User: The target is cytidine deaminase from Eubacteriales: MIKYPIKEAFEARKNAYAPYSNFKVGAALLCNDGSVYRGCNIENASYPITLCAERAALASAVSDGRRDFRAIVIVGGDDYCPPCGMCRQALSEFADSDFEIVLAKSESEVKVYKISELLPESFSLDK

The starting nanobody, numbered sequentially along its chain, is: EVQLVESGGGVVQPGGSLRLSCVASRIPVFRADMAWYRQTPGNQRDWLATIAMYGLTTYADSVKGRFTVSRDNAKNTVYLQMNSLRPEDTALYYCRDIINDYWGQGTLVTVSS

In silico complex, binder last:
């Protein structure tokens, strides 16, 4: 049974820099060997420069030489917080068919998706 | 607490246009998969259109080419532009946050001569 790094995602959210939206997001990217890389959103007044929590975690992991990912946990607000479109695309570059996106409201309230479920069929991710 | 509020419904003649708005609170719309549905009395809600992040849209065949979904991140609002309206488009229109399964209260559109 996979233990998702939900606590790590909540801890990462505490560090979010979100003065423009006031919407803090935390992410915890789980590698196949159990290692966890954290991220939080880092907003910029120029929104194209804003870095999502998911991409922050991904950048940290890839910069540390990681390539094999199992799941990412995302927490934001009081509800399930899906990854934005850029984050879905960025994760799909490294995701395989088993990669999971875990949306958490709490340690016990989660929704788990495969990345293909969050991409529209019209954007087929051919191999 | 209110999370999705639709507006912009009204009475319009066939061939006319309306723009519906769905104002979201508590979650940025660029992180939500938002959809529009409509319902006539005695029937299930029919899916019309979905907008995923950053402009990725899909449409039901019955409205493709006539309806356009869009969003404004600054206003945290999703729109449904309805053109070439027909009497059969008369319905209560809802927006929905698909992942969280939240629905607005609906806004009534009546297309009549």
């Amino acid at each position: 049974m996979i233990k998702y790094p939900i606590k790590e995602a909540f801890e990462a959210r505490k560090n979010a820099y979100a003065p423009y939206s006031n919407f803090k997001v935390g992410a915890a990217l789980l590698c196949n060997d159990g290692s966890v890389y954290r991220g939080c959103n880092i907003e910029n007044a120029s929104y194209p420069i804003t870095l999502c929590a998911e991409r922050a975690a991904l950048a940290s992991a890839v910069s540390d030489g990681r390539r094999d990912f199992r799941a990412i946990v995302i927490v934001g607000g009081d509800d399930y917080c899906p990854p934005c479109g850029m984050c879905r695309q960025a994760l799909s570059e490294f995701a395989d068919s088993d990669f999971e996106i875990v949306l958490a409201k709490s340690e016990s309230e989660v929704k788990v998706y495969k990345i293909s479920e969050l991409l529209p069929e019209s954007f087929s991710l051919d191999k | 607490e209110v999370q999705l509020v639709e507006s912009g419904g009204g009475v319009v003649q066939p061939g006319g246009s309306l723009r519906l708005s769905c104002v979201a609170s508590r979650i940025p719309v660029f992180r939500a998969d938002m959809a529009w549905y409509r319902q006539t009395p005695g029937n299930q809600r029919d899916w019309l259109a979905t907008i995923a992040m950053y402009g990725l849209t899909t449409y039901a065949d019955s409205v493709k080419g006539r309806f356009t979904v869009s969003r404004d991140n600054a206003k945290n609002t999703v729109y449904l532009q309805m053109n070439s309206l027909r009497p059969e488009d008369t319905a209560l229109y809802y927006c929905r946050d698909i992942i969280n399964d939240y629905w607005g209260q609906g806004t009534l559109v009546t297309v009549s001569s």

Advisor: All structures and effects on binding here are computed rather than measured, reflecting how a structure prediction model judges the interface.

User: What does R31->L in the binder's CDR1 do?

Advisor: The starting design has no reliable pose, so R31 has no assignable partners. Predicted affinity decreases. The variant, which trades a positive charge for a hydrophobic side chain, cannot be placed reliably either, so contacts do not explain the result.

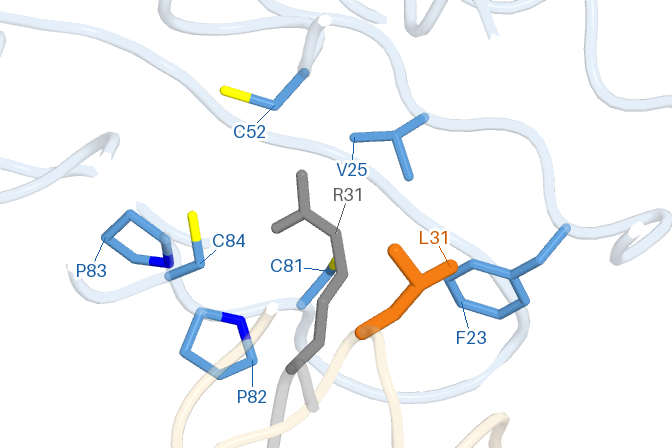
R31->L is shown near target F23, V25 and C81, with the old side chain gray, the new one orange and target residues blue. These views use one predicted model apiece and draw its polar contacts as dashes; the discussion ignores those that don't recur across predictions.

User: What about P28->I, in the same loop?

Advisor: What P28 touches in the parent is likewise unknown. This variant scores below the parent, and its pose stays uncertain. Proline restricts the backbone, so replacing it might loosen CDR1, but that is only an inference from general chemistry.

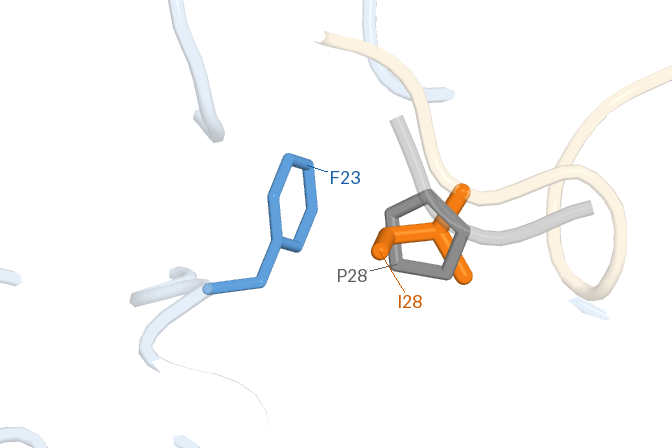
P28->I is shown beside target F23.

User: Suppose A32->D in CDR1 comes with L56->A in CDR2?

Advisor: Neither original residue has dependable contacts. Computed binding goes down, so the starting design remains the parent. The pair adds a charge and removes hydrophobic surface, but with no settled pose and two simultaneous changes, neither can be singled out.

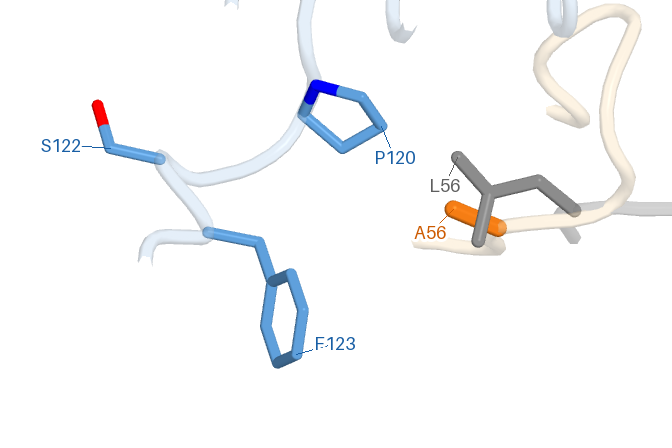
L56->A is shown near target P120, S122 and F123.

User: How does I99->T in CDR3 fare?

Advisor: The partners of I99 are undefined in the parent. The change is expected to reduce affinity. Threonine keeps the branched shape while being smaller and more polar, though the pose is still too uncertain to say whether that matters.

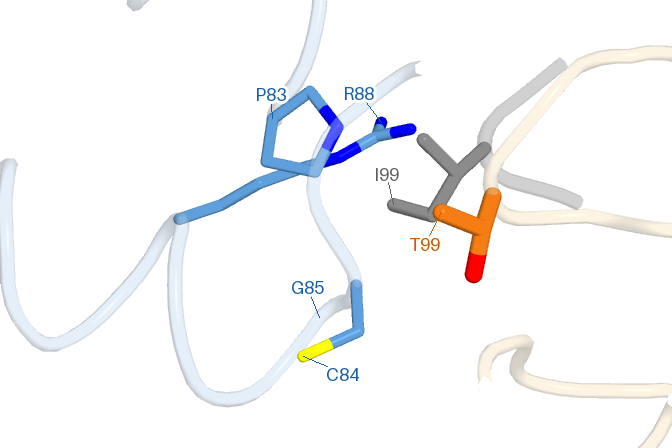
I99->T is shown near target P83, C84, G85 and R88, with the old binder laid onto the new pose.

User: And I27->L in CDR1 together with M53->A in CDR2?

Advisor: Neither I27 nor M53 can be located against the target beforehand. Predicted affinity increases greatly, and this variant becomes the parent. It has a defined pose, in which L27 rests against target F23, C81 and P82, while A53 just grazes target P83, G85 and R88. Leucine may fit its hydrophobic patch better, or removing the long methionine may let CDR2 approach the target. This variant alone cannot separate those possibilities.

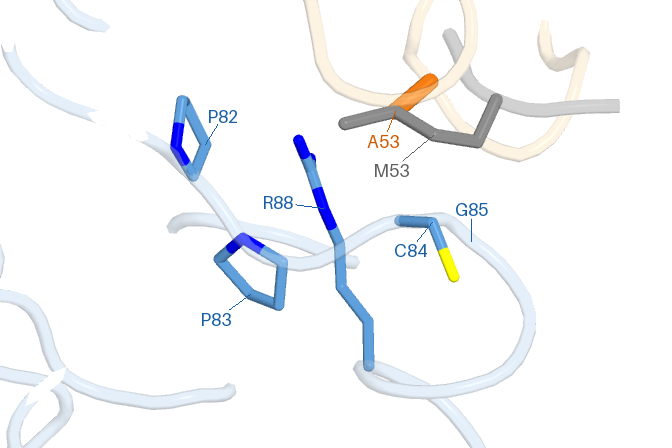
M53->A is shown with target P83, C84, G85 and R88.

User: What happens with R26->Y in CDR1?

Advisor: R26 makes only glancing contact with target F23. The variant is expected to be a stronger binder, and the change is carried forward. Y26 lies against target D79. Elsewhere, binder V2 loses its contact with D79, and binder Y54 gains a hydrogen bond to target Q89. The ring probably offers the target loop a broader, firmer surface than the flexible arginine does.

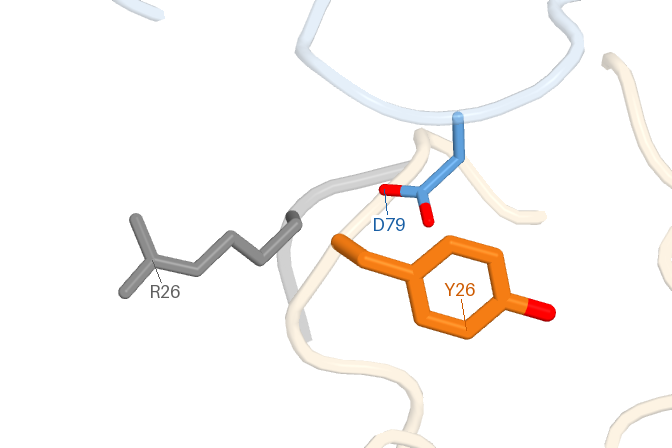
R26->Y is shown beside target D79.

User: What if CDR3 takes both I99->M and N100->Q?

Advisor: I99 nestles among target P82, Y113 and L125, and its backbone hydrogen-bonds to target K111. N100 leans on target Y80 and hydrogen-bonds to that residue's backbone. Computed binding goes down sharply, and the parent stays. The variant has no dependable pose. Both replacements are longer and more flexible, which could spoil a closely spaced fit, but their separate effects are unknown.

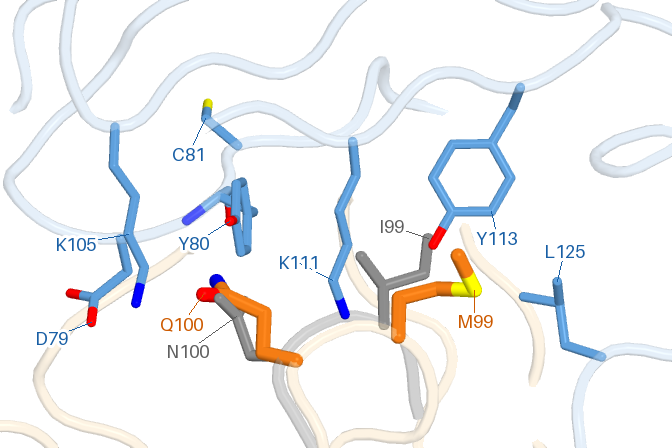
I99->M and N100->Q are shown near target Y80, K111, Y113 and L125, with the variant laid onto the parent's pose.

User: What does L27->I, restoring the starting residue, do?

Advisor: In the parent, L27 contacts target F23 and C81. Predicted affinity is essentially unchanged, and the parent keeps leucine. I27 touches the same two residues, and binder I98 picks up a contact with target D126. The patch apparently accepts either isomer, which suggests that M53->A supplies most of the gain from the earlier paired change.

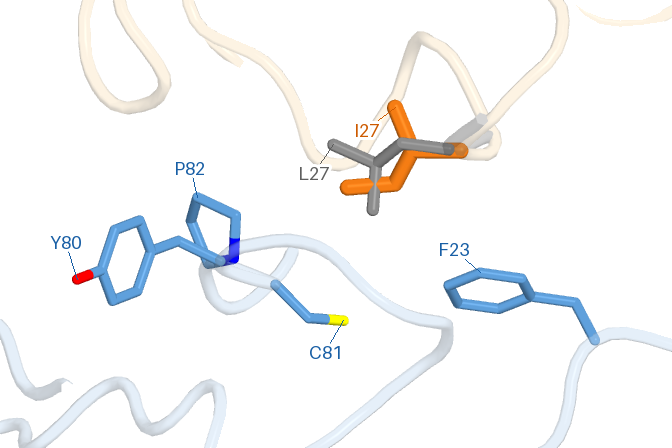
L27->I is shown with target F23, Y80, C81 and P82.

User: How about R31->K in CDR1?

Advisor: R31 now runs along target V25, C81 and C84, forms a salt bridge with E54 and hydrogen-bonds to the backbone of P82. Its own backbone bonds to target R88. The variant scores far below the parent and can no longer be placed with confidence. Lysine keeps the charge, so charge alone seems insufficient. Arginine's flat guanidinium group can donate hydrogen bonds in several directions, probably serving E54 and P82 at once. Leucine, tried earlier, also lacks that group.

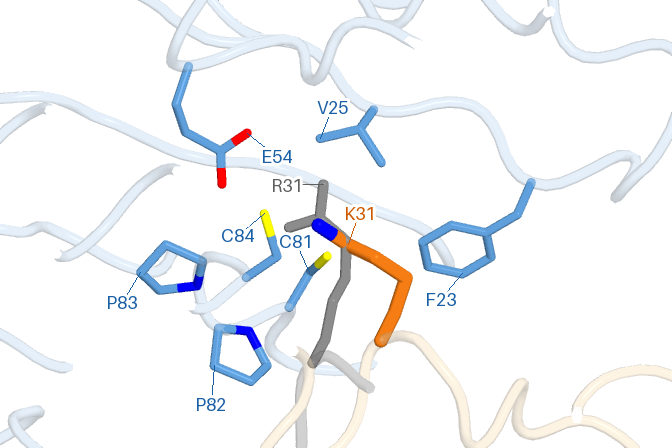
R31->K is shown among target V25, E54, C81, P82 and C84.

User: What follows from D33->F, also in CDR1?

Advisor: D33 forms a salt bridge with target R88 and touches target F123. This is expected to be a weaker binder, so aspartate stays. F33 meets target P82 and F123, but the salt bridge disappears, as does the bond from binder R31's backbone to R88. Binder Y54 shifts its hydrogen bond from target Q89 to the backbone of target L118. The added hydrophobic contact apparently cannot repay the loss of polar pairing with R88.

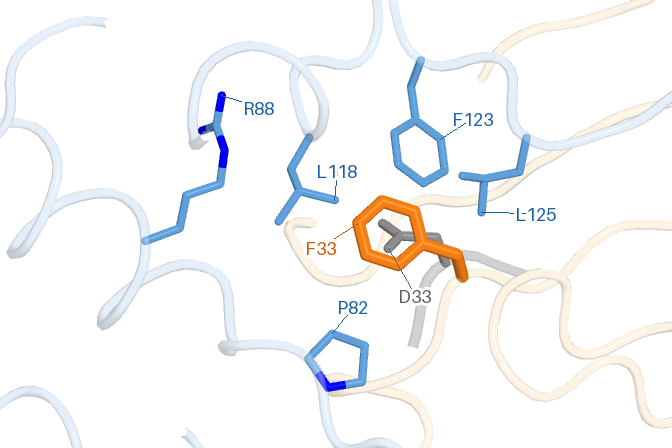
D33->F is shown with target P82, R88 and F123.

User: And N100->Y in CDR3?

Advisor: N100 holds target Y80 through packing and a hydrogen bond to its backbone. Predicted affinity decreases steeply, and no trustworthy pose remains. Tyrosine is probably too long and bulky to reproduce asparagine's short-range bond. That reading also fits the variant containing N100->Q, although position 99 changes there too.

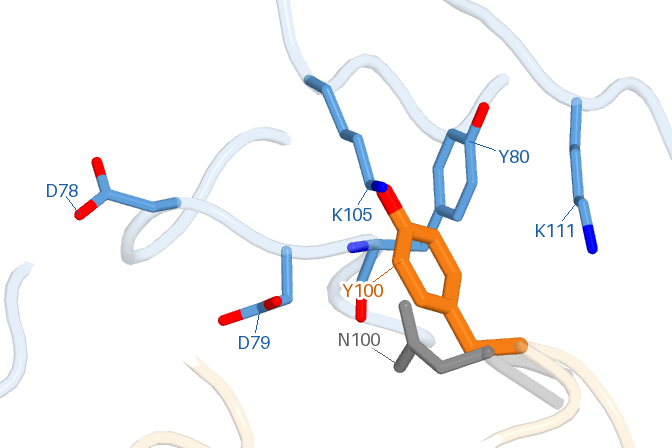
N100->Y is shown near target D79, Y80, K105 and K111, with the variant laid onto the parent's pose.

User: What is the effect of I98->L, nearby in CDR3?

Advisor: I98 sits against target L125. Computed binding stays about level, and the parent retains isoleucine. L98 reaches the same residue, so either aliphatic shape seems adequate. Binder Y54 also loses its hydrogen bond to target Q89, hinting that this bond contributes little.

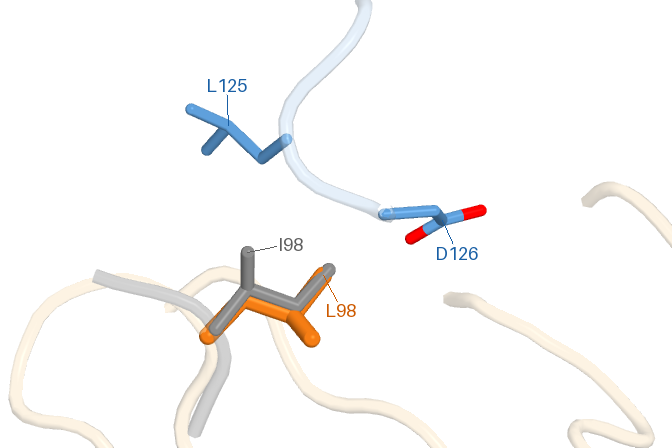
I98->L is shown beside target L125 and D126.

User: What about Y54->T in CDR2?

Advisor: Binder Y54 spreads over target G85, Q89, L119 and P120 and makes that hydrogen bond to Q89. The change is expected to enhance affinity, and this variant becomes the parent. T54 keeps only the contacts with G85 and P120, so the contacts alone do not explain the gain. Perhaps a compact side chain lets CDR2 settle with less crowding, as alanine may at position 53.

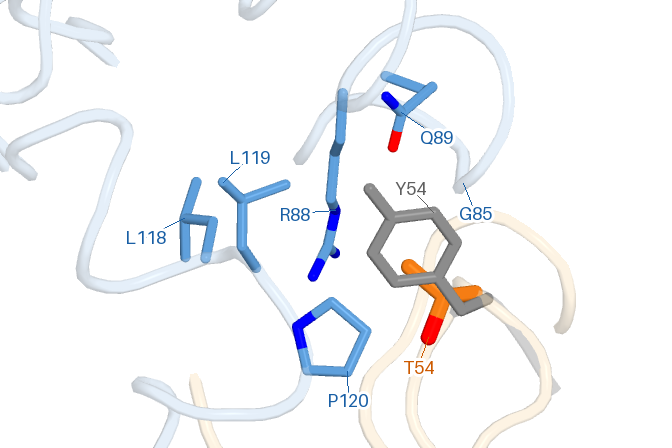
Y54->T is shown with target G85, Q89, L119 and P120.

User: How do L27->G in CDR1 and I99->L in CDR3 fare together?

Advisor: L27 covers target F23 and C81, while I99 touches target P82 and Y113 and bonds through its backbone to K111. The pair scores far below the parent. G27 only brushes F23, whereas L99 keeps the old contacts and adds target L125. Lost hydrophobic packing at position 27, perhaps with a floppier loop, is a plausible cause, but a cost from leucine's different branching at 99 cannot be excluded.

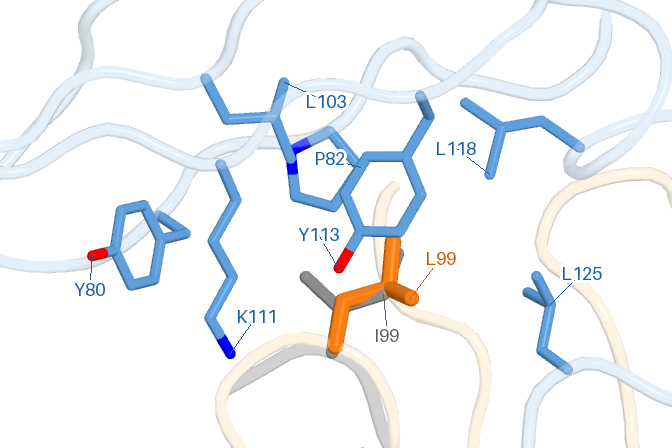
I99->L is shown among target P82, K111, Y113 and L125.

User: And L27->F with I99->V?

Advisor: Again, L27 starts against target F23 and C81, and I99 against P82 and Y113 with its backbone bond to K111. Computed binding goes down by a large margin. F27 keeps F23 but exchanges C81 for target D79. V99 retains isoleucine's partners, and binder A52 gains a contact with target F123. The ring may be too bulky, or valine may fill its space less fully, and the pair does not distinguish these.

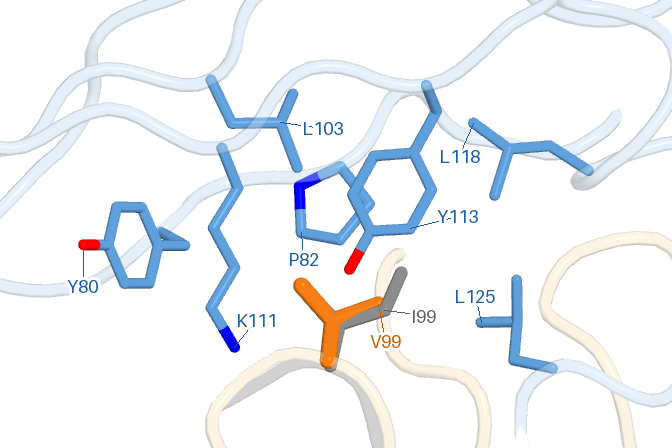
I99->V is shown with target P82, K111 and Y113.

User: What does L27->F do alone?

Advisor: The leucine being replaced lies on target F23 and C81. Predicted affinity decreases, though less than with the pair, and the parent stays. F27 touches target F23 and P82 but again misses C81. Since leucine and isoleucine perform alike, this patch seems to prefer a medium aliphatic side chain to a rigid ring. The comparison also suggests that I99->V adds its own cost, at least alongside F27.

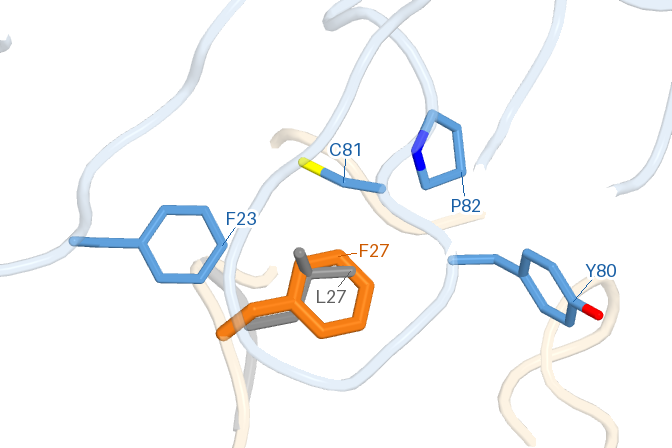
L27->F is shown near target F23, C81 and P82.

User: Which design comes out best overall?

Advisor: It is the current parent, carrying R26->Y, I27->L, M53->A and Y54->T. Its interface is confidently modelled, and it is expected to be a far stronger binder than the start.

Its sequence is: EVQLVESGGGVVQPGGSLRLSCVASYLPVFRADMAWYRQTPGNQRDWLATIAATGLTTYADSVKGRFTVSRDNAKNTVYLQMNSLRPEDTALYYCRDIINDYWGQGTLVTVSS

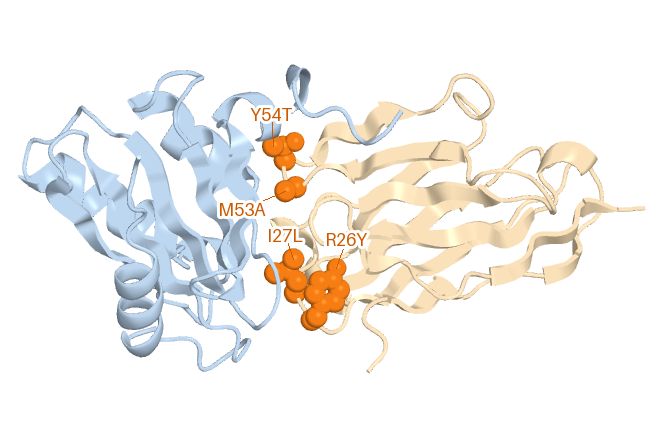
The whole complex is shown with the target pale blue, the binder pale orange and side chains that differ from the start as orange spheres.

User: What does this target want from a binder?

Advisor: The predictions favor precisely sized polar side chains at three binder positions: arginine at 31 for target E54 and the P82 backbone, aspartate at 33 for target R88, and asparagine at 100 for the backbone of target Y80. Around them, they favor aliphatic packing, with leucine or isoleucine at 27 against target F23 and C81, and either one at 98 against target L125. Isoleucine is the best-supported choice at 99, against target P82 and Y113, although most alternatives there come paired with other changes.

They also favor tyrosine at 26 beside target D79, and small residues at 53 and 54, where CDR2 meets target C84, G85 and P120. For predicted affinity, the things to avoid are bulk at those two CDR2 positions, aromatic rings at 27, 33 or 100, probably glycine at 27, and even the charge-preserving lysine at 31.